Tuning a nanobody against an HNH domain protein

The target is an HNH domain-containing protein from Planctomycetota, and the sequence used here may be just one domain of it. The binding site spans a helical stretch near its C-terminus, a cysteine-containing loop and a charged patch in the middle of the chain.

The target sequence: MECVKTVVEYSSLLPFQNMSKSDDCPENRCGLCGRTGVRTTAHHLIPRAVHRKRRFRERYGLEEMRRRKVDLCRLCHRAVHELIPSERELAENYSTITALLRHADIARHVAWAGKQKSR

The starting nanobody: QVQLVESGGGVVQPGRSLRLSCAASGSINFLVDMGWYRQAPGKQRELVASIIAPTDDTNYADSVKGRFTISRDNSKNTMYLQMNSLKPEDTAVYYCYARALVGENVERAYTQNYWGQGTQVTVSS

Modelled complex:
């Protein structure tokens, strides 16, 4: 399976063509489970809900909080919020992929998700 | 960059044992899980055994439970598959895999999947 590099090029040239994701394109990688060729959405590792809080602004800085994002597939994005529903807890203790993977339930989910077919 | 190298395959008679090794090289920030897949001629690749590094949870295919044991040596970045009571149905190419964090620092690390090139196991009279 080849990555379709034209995905980048078509986005500038095809006004009405929706381009389905490339199943094996490295550019479409989940930052948590590592699957490629999946749709991803941006996850704020420090959730936007805490960006106004003085405590987190002093700890991270506003620019870092805005910049600290990772692309996650649907399975992983849902799992992060289901397993760690508190945005404060995410910001306090799980603000990196490394920290997320030390959470036992997250690690179990990721091992499972990484073995699923790309859909 | 991480590289995985399998070894220990070969030709053995039914009922005998083999031990496969998978050595990981390169910079690994954090290991998520690792394990073994196999693929027999004309069949789809299937999971044989896996271990989740943070929890040490193991998982085995039903066809190998009780006969195969996955283990690892953290000091050597090496994983093993002990295969006892081998049957002709175990004949396949065995691939190790690893899922690991890579990246220059903890704040920017992301998960990536790695595969070995495979080692042949043949169980035959």
């Amino acid at each position: 399976m080849e990555c379709v590099k034209t995905v980048v090029e078509y986005s500038s040239l095809l006004p009405f063509q929706n381009m389905s994701k490339s199943d094996d394109c490295p550019e479409n990688r989940c930052g948590l489970c590592g699957r490629t060729g999946v749709r991803t959405t941006a996850h704020h590792l420090i959730p936007r809900a805490v960006h106004r809080k003085r405590r987190f602004r002093e700890r991270y800085g506003l620019e870092e909080m805005r910049r600290r994002k990772v692309d996650l597939c649907r399975l992983c994005h849902r799992a992060v919020h289901e397993l760690i529903p508190s945005e404060r807890e995410l910001a306090e203790n799980y603000s990196t992929i490394t920290a997320l993977l030390r959470h036992a339930d997250i690690a179990r989910h990721v091992a499972w998700a990484g073995k699923q077919k790309s859909r | 960059q991480v590289q995985l190298v399998e070894s220990g395959g070969g030709v053995v008679q039914p009922g005998r044992s083999l031990r496969l090794s998978c050595a990981a090289s390169g910079s690994i920030n954090f290991l998520v899980d690792m394990g073994w897949y196999r693929q027999a001629p004309g069949k789809q690749r299937e999971l044989v055994a896996s271990i989740i590094a943070p929890t040490d949870d193991t998982n085995y295919a039903d066809s190998v439970k009780g006969r195969f044991t996955i283990s690892r040596d953290n000091s050597k970045n090496t994983m093993y598959l002990q295969m006892n009571s081998l049957k002709p149905e175990d004949t396949a190419v065995y691939y190790c895999y690893a899922r690991a964090l890579v990246g220059e620092n903890v704040e920017r690390a992301y998960t990536q999947n790695y595969w070995g090139q495979g080692t042949q196991v043949t169980v035959s009279s």

Residues are numbered sequentially along each chain, with no antibody numbering scheme. All structures and binding changes here are computed predictions, not measurements. Each candidate is built on the running best and compared with it, and every mutation is in the nanobody.

We begin in CDR3 with N113H. The asparagine rests against the target's G34 and hydrogen bonds to its backbone. Modelled in complex with the target, the variant is seemingly no different as a binder. Histidine still lies on G34 and bonds to the backbone of C33 instead, which looks like an even trade. The starting design stays.

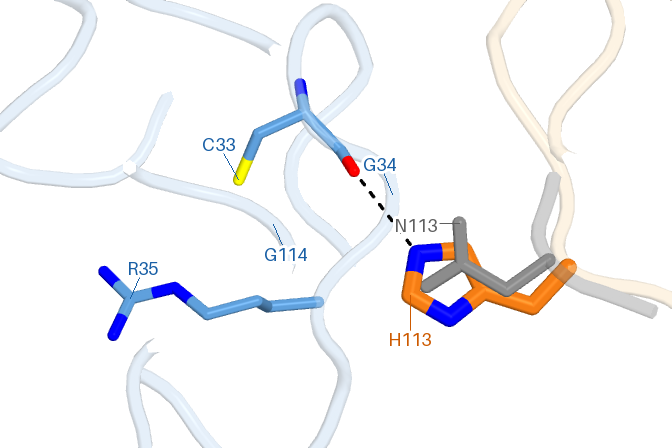
N113H beside the target's C33, G34, R35 and G114, with the old side chain in gray, the new one in orange and target residues in blue. Dashes in these pictures mark polar contacts in a single prediction; the discussion ignores those that don't recur across predictions.

Next is R99L, also in CDR3. The arginine contacts the target's C33 and G114 and bonds to both backbones, but sits close to the positive K115. The predicted call is that binding improves. Leucine keeps only the contact with C33, so removing the charge repulsion may be worth more than the lost hydrogen bonds. R99L becomes the running best.

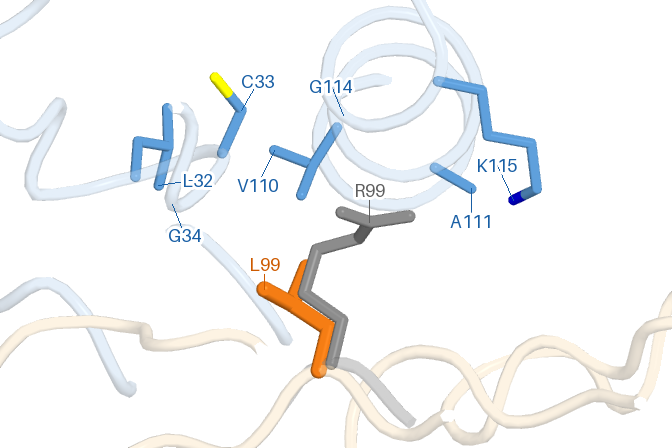
R99L among the target's C33, G34, V110, G114 and K115.

D57E lengthens a CDR2 residue that forms a salt bridge with the target's R108. Compared with the running best, it is predicted to preserve affinity. Glutamate keeps the bridge and adds some packing against R108, suggesting that either acid can reach this flexible partner. D57 stays.

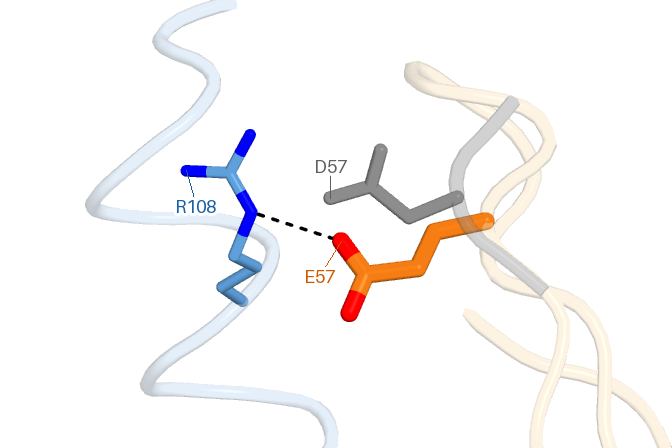
D57E next to the target's R108.

D33Y replaces a CDR1 aspartate that touches the target's A111 and pairs with K115. As far as predicted binding goes, it is highly detrimental. Tyrosine still meets A111 and hydrogen bonds to K115, but the salt bridge is gone, as is the contact between the nanobody's framework L47 and K115. A neutral hydrogen bond seems a poor substitute for the charge pair, and D33 remains.

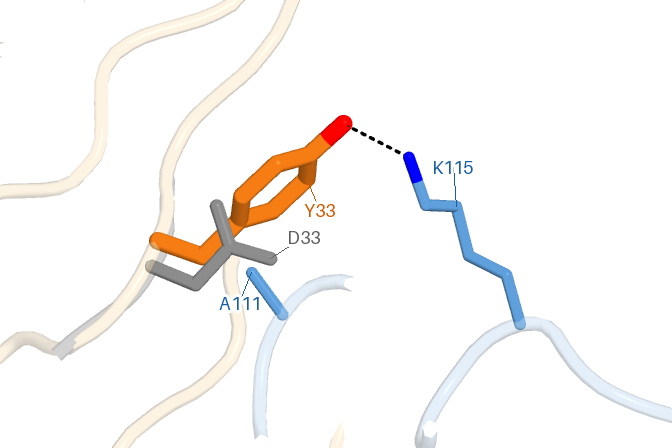
D33Y with the target's A111 and K115.

N113H comes up again, now alongside L99, where the asparagine only grazes the target's G34. Predicted affinity rises. Histidine lies against both G34 and G114 and bonds to the G114 backbone, while the nanobody's Y97 regains a hydrogen bond to K115. Plausibly the ring uses space vacated by R99, which would explain why the same mutation made no difference earlier. It is carried forward.

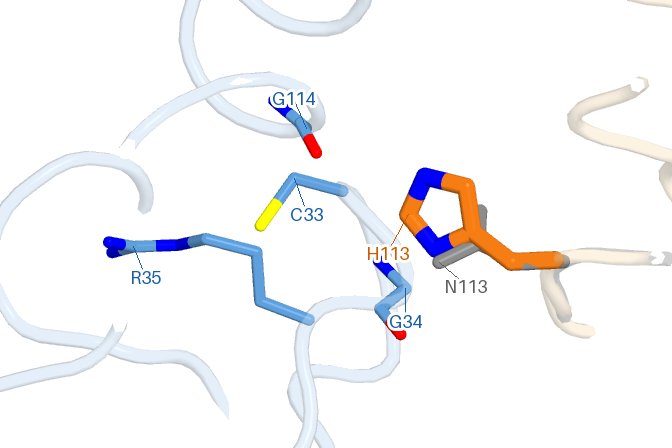
N113H on the L99 background, with the target's C33, G34, R35 and G114.

I52W changes a CDR2 isoleucine that sits against R108 and A111 on a target helix. The modelled variant is seemingly a far weaker binder. It has no reliable placement on the target, so there are no new contacts to read. The indole may simply be too large for this spot, and I52 is kept.

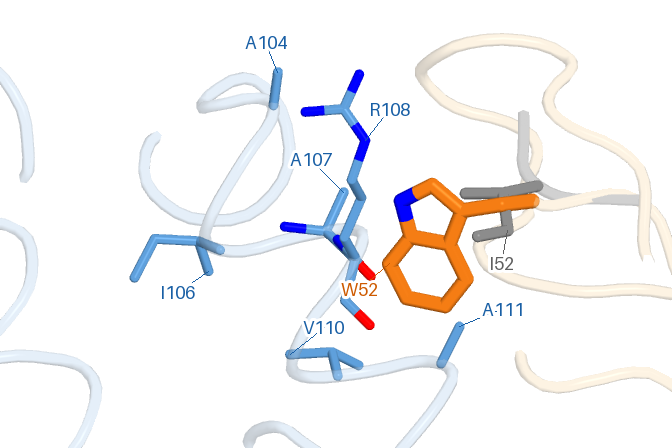
I52W laid onto the earlier design's pose, near the target's A104, A107, R108 and A111.

L99K swaps out the leucine that touches the target's C33. The prediction is a large loss of binding. Again the complex cannot be placed with confidence. Restoring a positive charge near the target's K115 is a likely problem, though it does not explain why the starting design could dock with arginine here. Leucine stays.

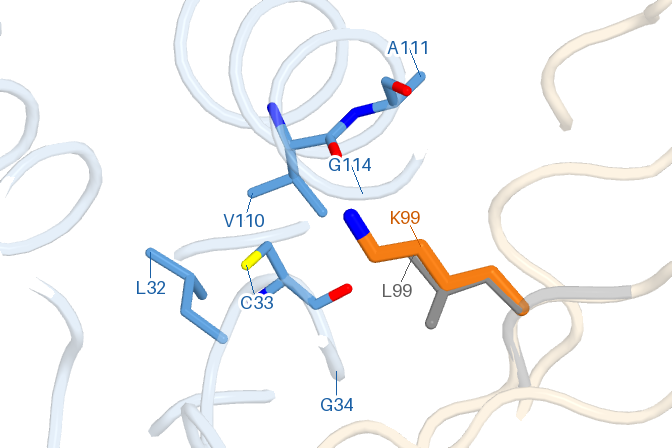
L99K laid onto the earlier design's pose, near the target's C33, G34, V110 and G114.

Y110F removes the hydroxyl from a CDR3 tyrosine lying against the target's R29. Against the running best, it is predicted to leave affinity about the same. Phenylalanine makes the same contact, so the ring appears to do the work in this design. The tyrosine is retained.

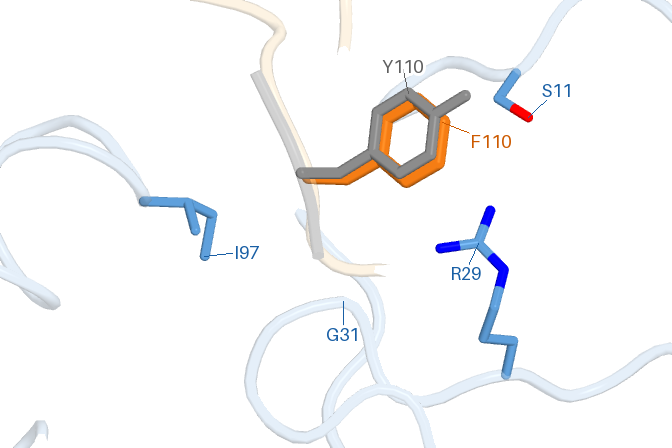
Y110F with the target's S11, R29, G31 and I97.

D33W returns to the aspartate that meets the target's A111 and K115. For binding, the computed effect is strongly detrimental. Tryptophan packs against both but cannot form a salt bridge. The nanobody's Y97 also loses K115, and H113 loses its bond to G114. As with tyrosine, bulk apparently cannot replace the charge, and the mutation is dropped.

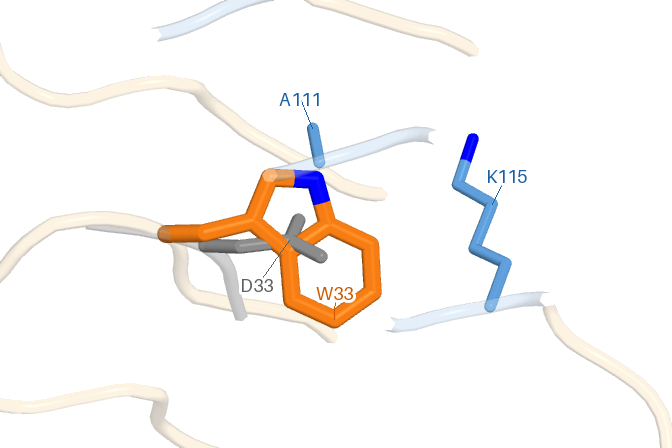
D33W with the target's A111 and K115.

The next candidate is P54V/E107Y/Q112Y. In CDR2, P54 touches the target's A107. In CDR3, E107 forms a salt bridge with R68 but lies near the target's negative E64, and Q112 has no consistent partner. Predicted affinity goes up.

V54 now contacts the target's R102, Y107 hydrogen bonds to E64 and lies along R67 and R68, and Y112 rests on R29. The nanobody's L99 also shifts from C33 to V110. Relief of repulsion and added packing could both help, but no single mutation can be credited. All three join the running best.

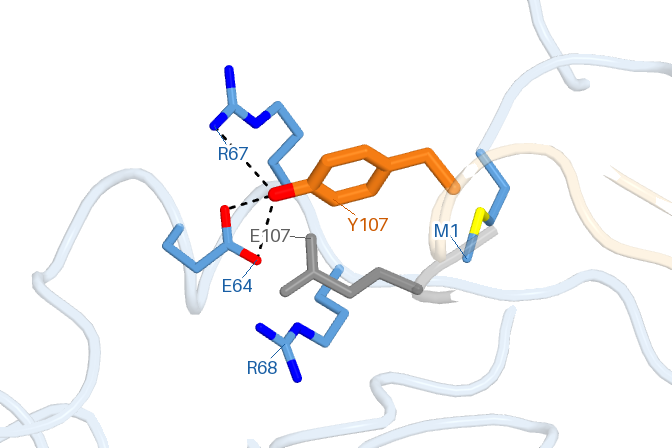
E107Y with the target's E64, R67 and R68, the old binder laid onto the new pose.

I52M alters the isoleucine that now touches the target's A107, R108 and A111. In the modelled complex, this looks like a weaker binder. Methionine reaches the same three residues, but the pose shifts: the nanobody's T55 leaves A104, Y107 loses its bond to E64, and Y110 leaves R29. Isoleucine's compact, branched shape may help seat the whole interface, and it stays.

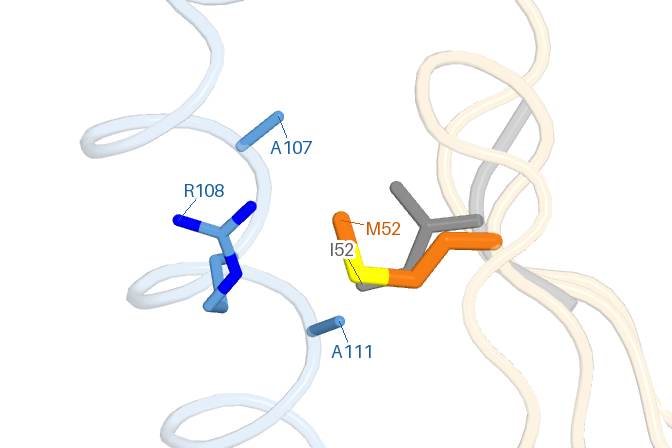
I52M against the target's A107, R108 and A111.

D33S/Y112Q/H113N changes the salt bridge partner of the target's K115, the ring on R29, and the histidine that now bonds to the C33 backbone and touches G34 and G114. The predicted call is much reduced binding. The three smaller residues hardly reach A111, R29 and G114, respectively. Contact thins in several places at once, so the cost cannot be divided among them. None is kept.

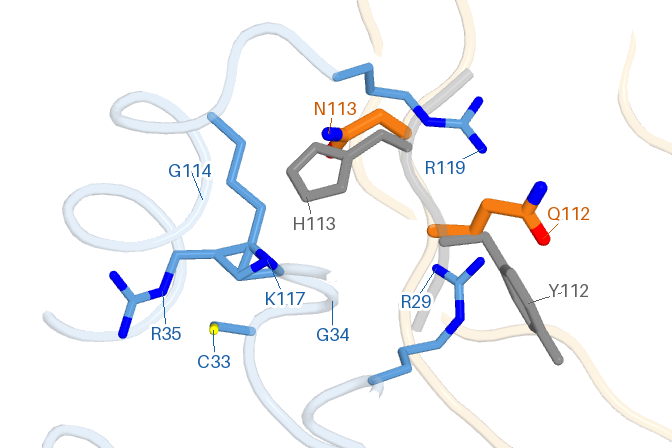
H113N and Y112Q, with the target's R29, C33, G34, R35 and G114.

In D33R/V106I/T111N, the aspartate again starts out paired with the target's K115, V106 touches T96, and T111 hydrogen bonds to the backbone of G31, L32 and G34. This candidate is predicted to reduce affinity sharply. R33 puts a positive charge beside K115, I106 contacts R68 instead, and N111 keeps only the L32 interactions. Charge reversal and lost backbone bonds are both plausible causes, and the running best stands.

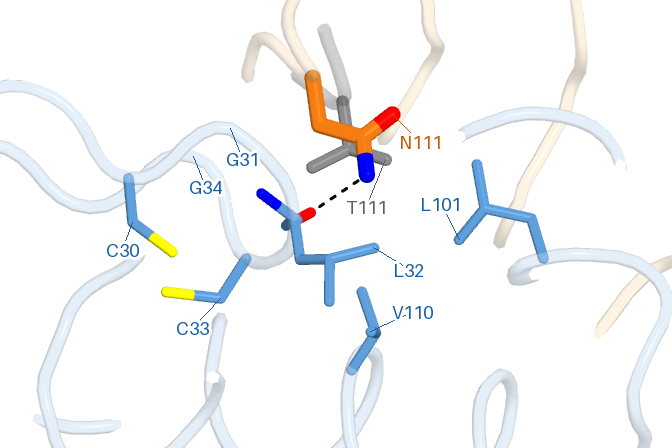
T111N beside the target's G31, L32, C33 and G34.

D33Y/V106Y/Y112Q replaces the residues contacting the target's A111 and K115, T96, and R29, in that order. The expected effect on binding is very detrimental. Yet hydrogen bonds appear at all three positions: Y33 to K115, Y106 to E64 and R68, and Q112 to R29. D33Y was costly by itself, so it may account for much of this, leaving the other two hard to judge. The set is discarded.

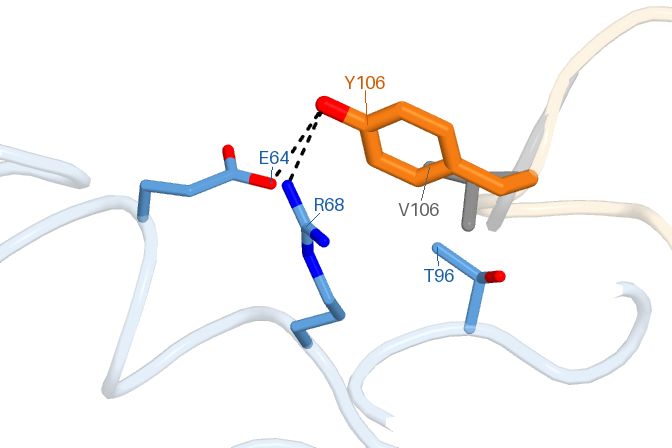
V106Y with the target's E64, R68 and T96.

Y107D replaces the tyrosine that bonds to the target's E64 and lies along R67 and R68. Predicted affinity stays level. Aspartate makes no lasting contact, so the contacts do not explain the result. The tyrosine may contribute less than it appears to, though it remains in the running best.

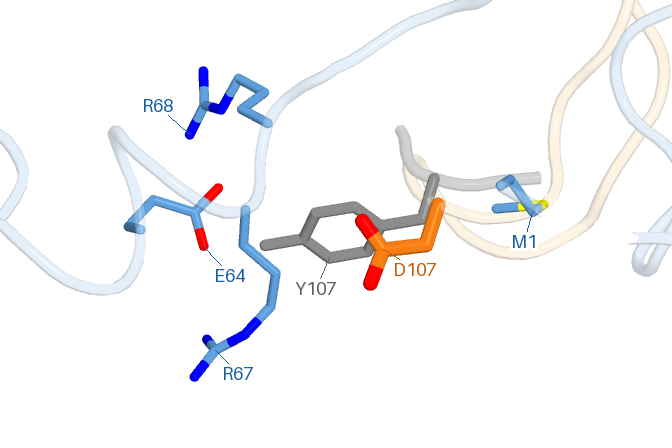
Y107D near the target's E64, R67 and R68.

H113Y enlarges the ring that touches the target's G34 and G114 and bonds to the C33 backbone. As modelled, the variant seems to bind more weakly. Tyrosine contacts and bonds to G114 but gives up C33 and G34, and the nanobody's L99 comes off V110. Histidine's smaller ring may fit better between the two glycines, so it is retained.

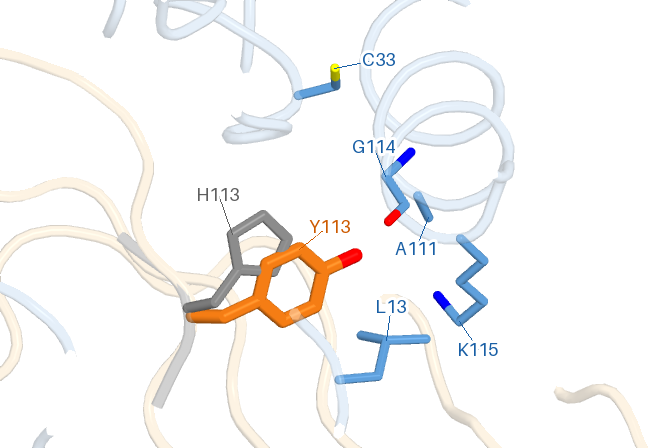
H113Y near the target's C33, A111, G114 and K115, the old binder laid onto the new pose.

I52L/L99T/Y112W changes the isoleucine on the target's A107, R108 and A111, the leucine on V110, and the tyrosine on R29. The prediction is weaker binding. L52 misses A111, T99 finds no regular partner, and W112 still lies on R29. Lost hydrophobic packing is a reasonable explanation, although the mutations are not separated. None is adopted.

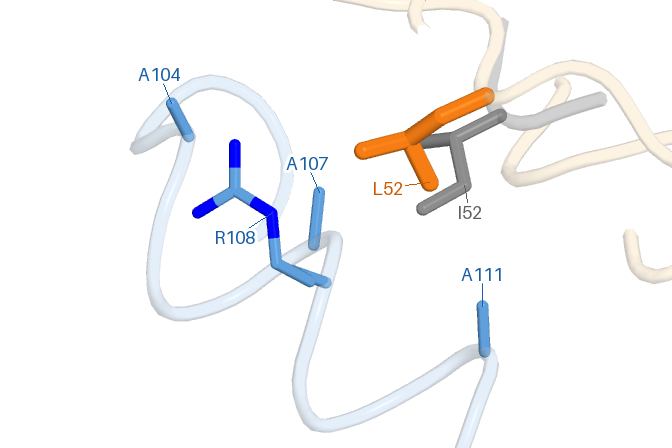
I52L with the target's A104, A107, R108 and A111.

The overall best design is therefore P54V/R99L/E107Y/Q112Y/N113H. It is predicted to bind far better than the starting nanobody, with a confidently modelled interface.

Its sequence: QVQLVESGGGVVQPGRSLRLSCAASGSINFLVDMGWYRQAPGKQRELVASIIAVTDDTNYADSVKGRFTISRDNSKNTMYLQMNSLKPEDTAVYYCYALALVGENVYRAYTYHYWGQGTQVTVSS

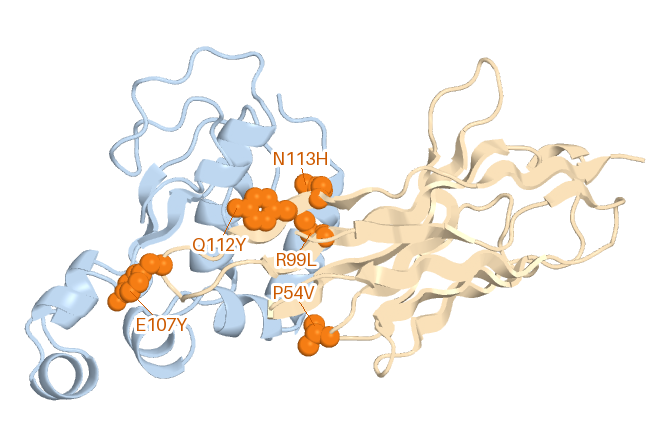
The whole final complex, with the target in pale blue, the nanobody in pale orange and side chains that differ from the start as orange spheres.

So what does this target want? The predictions favor acids facing its basic residues: aspartate at nanobody position 33 for K115, and either aspartate or glutamate at 57 for R108. Along the target's helices they favor moderately sized hydrophobic side chains, with isoleucine at 52 against A107, R108 and A111, and leucine at 99 beside V110. The nanobody's F30, V32 and L101 also pack around the target's L101, but were never varied.

At the target's cysteine-containing loop, the favored arrangement is histidine at nanobody position 113, in the company of L99, with T111 bonding to the backbone and aromatic rings at 110 and 112 against R29. The evidence for T111, Y112 and V54 comes only from combined mutations, while position 107 accepts residues as different as tyrosine and aspartate.

The predictions argue against giving up the acid at 33, placing a positive charge at 99, using a longer or bulkier side chain at 52, and enlarging 113 to tyrosine. In these models, new hydrogen bonds elsewhere do not make up for losing the salt bridge to the target's K115.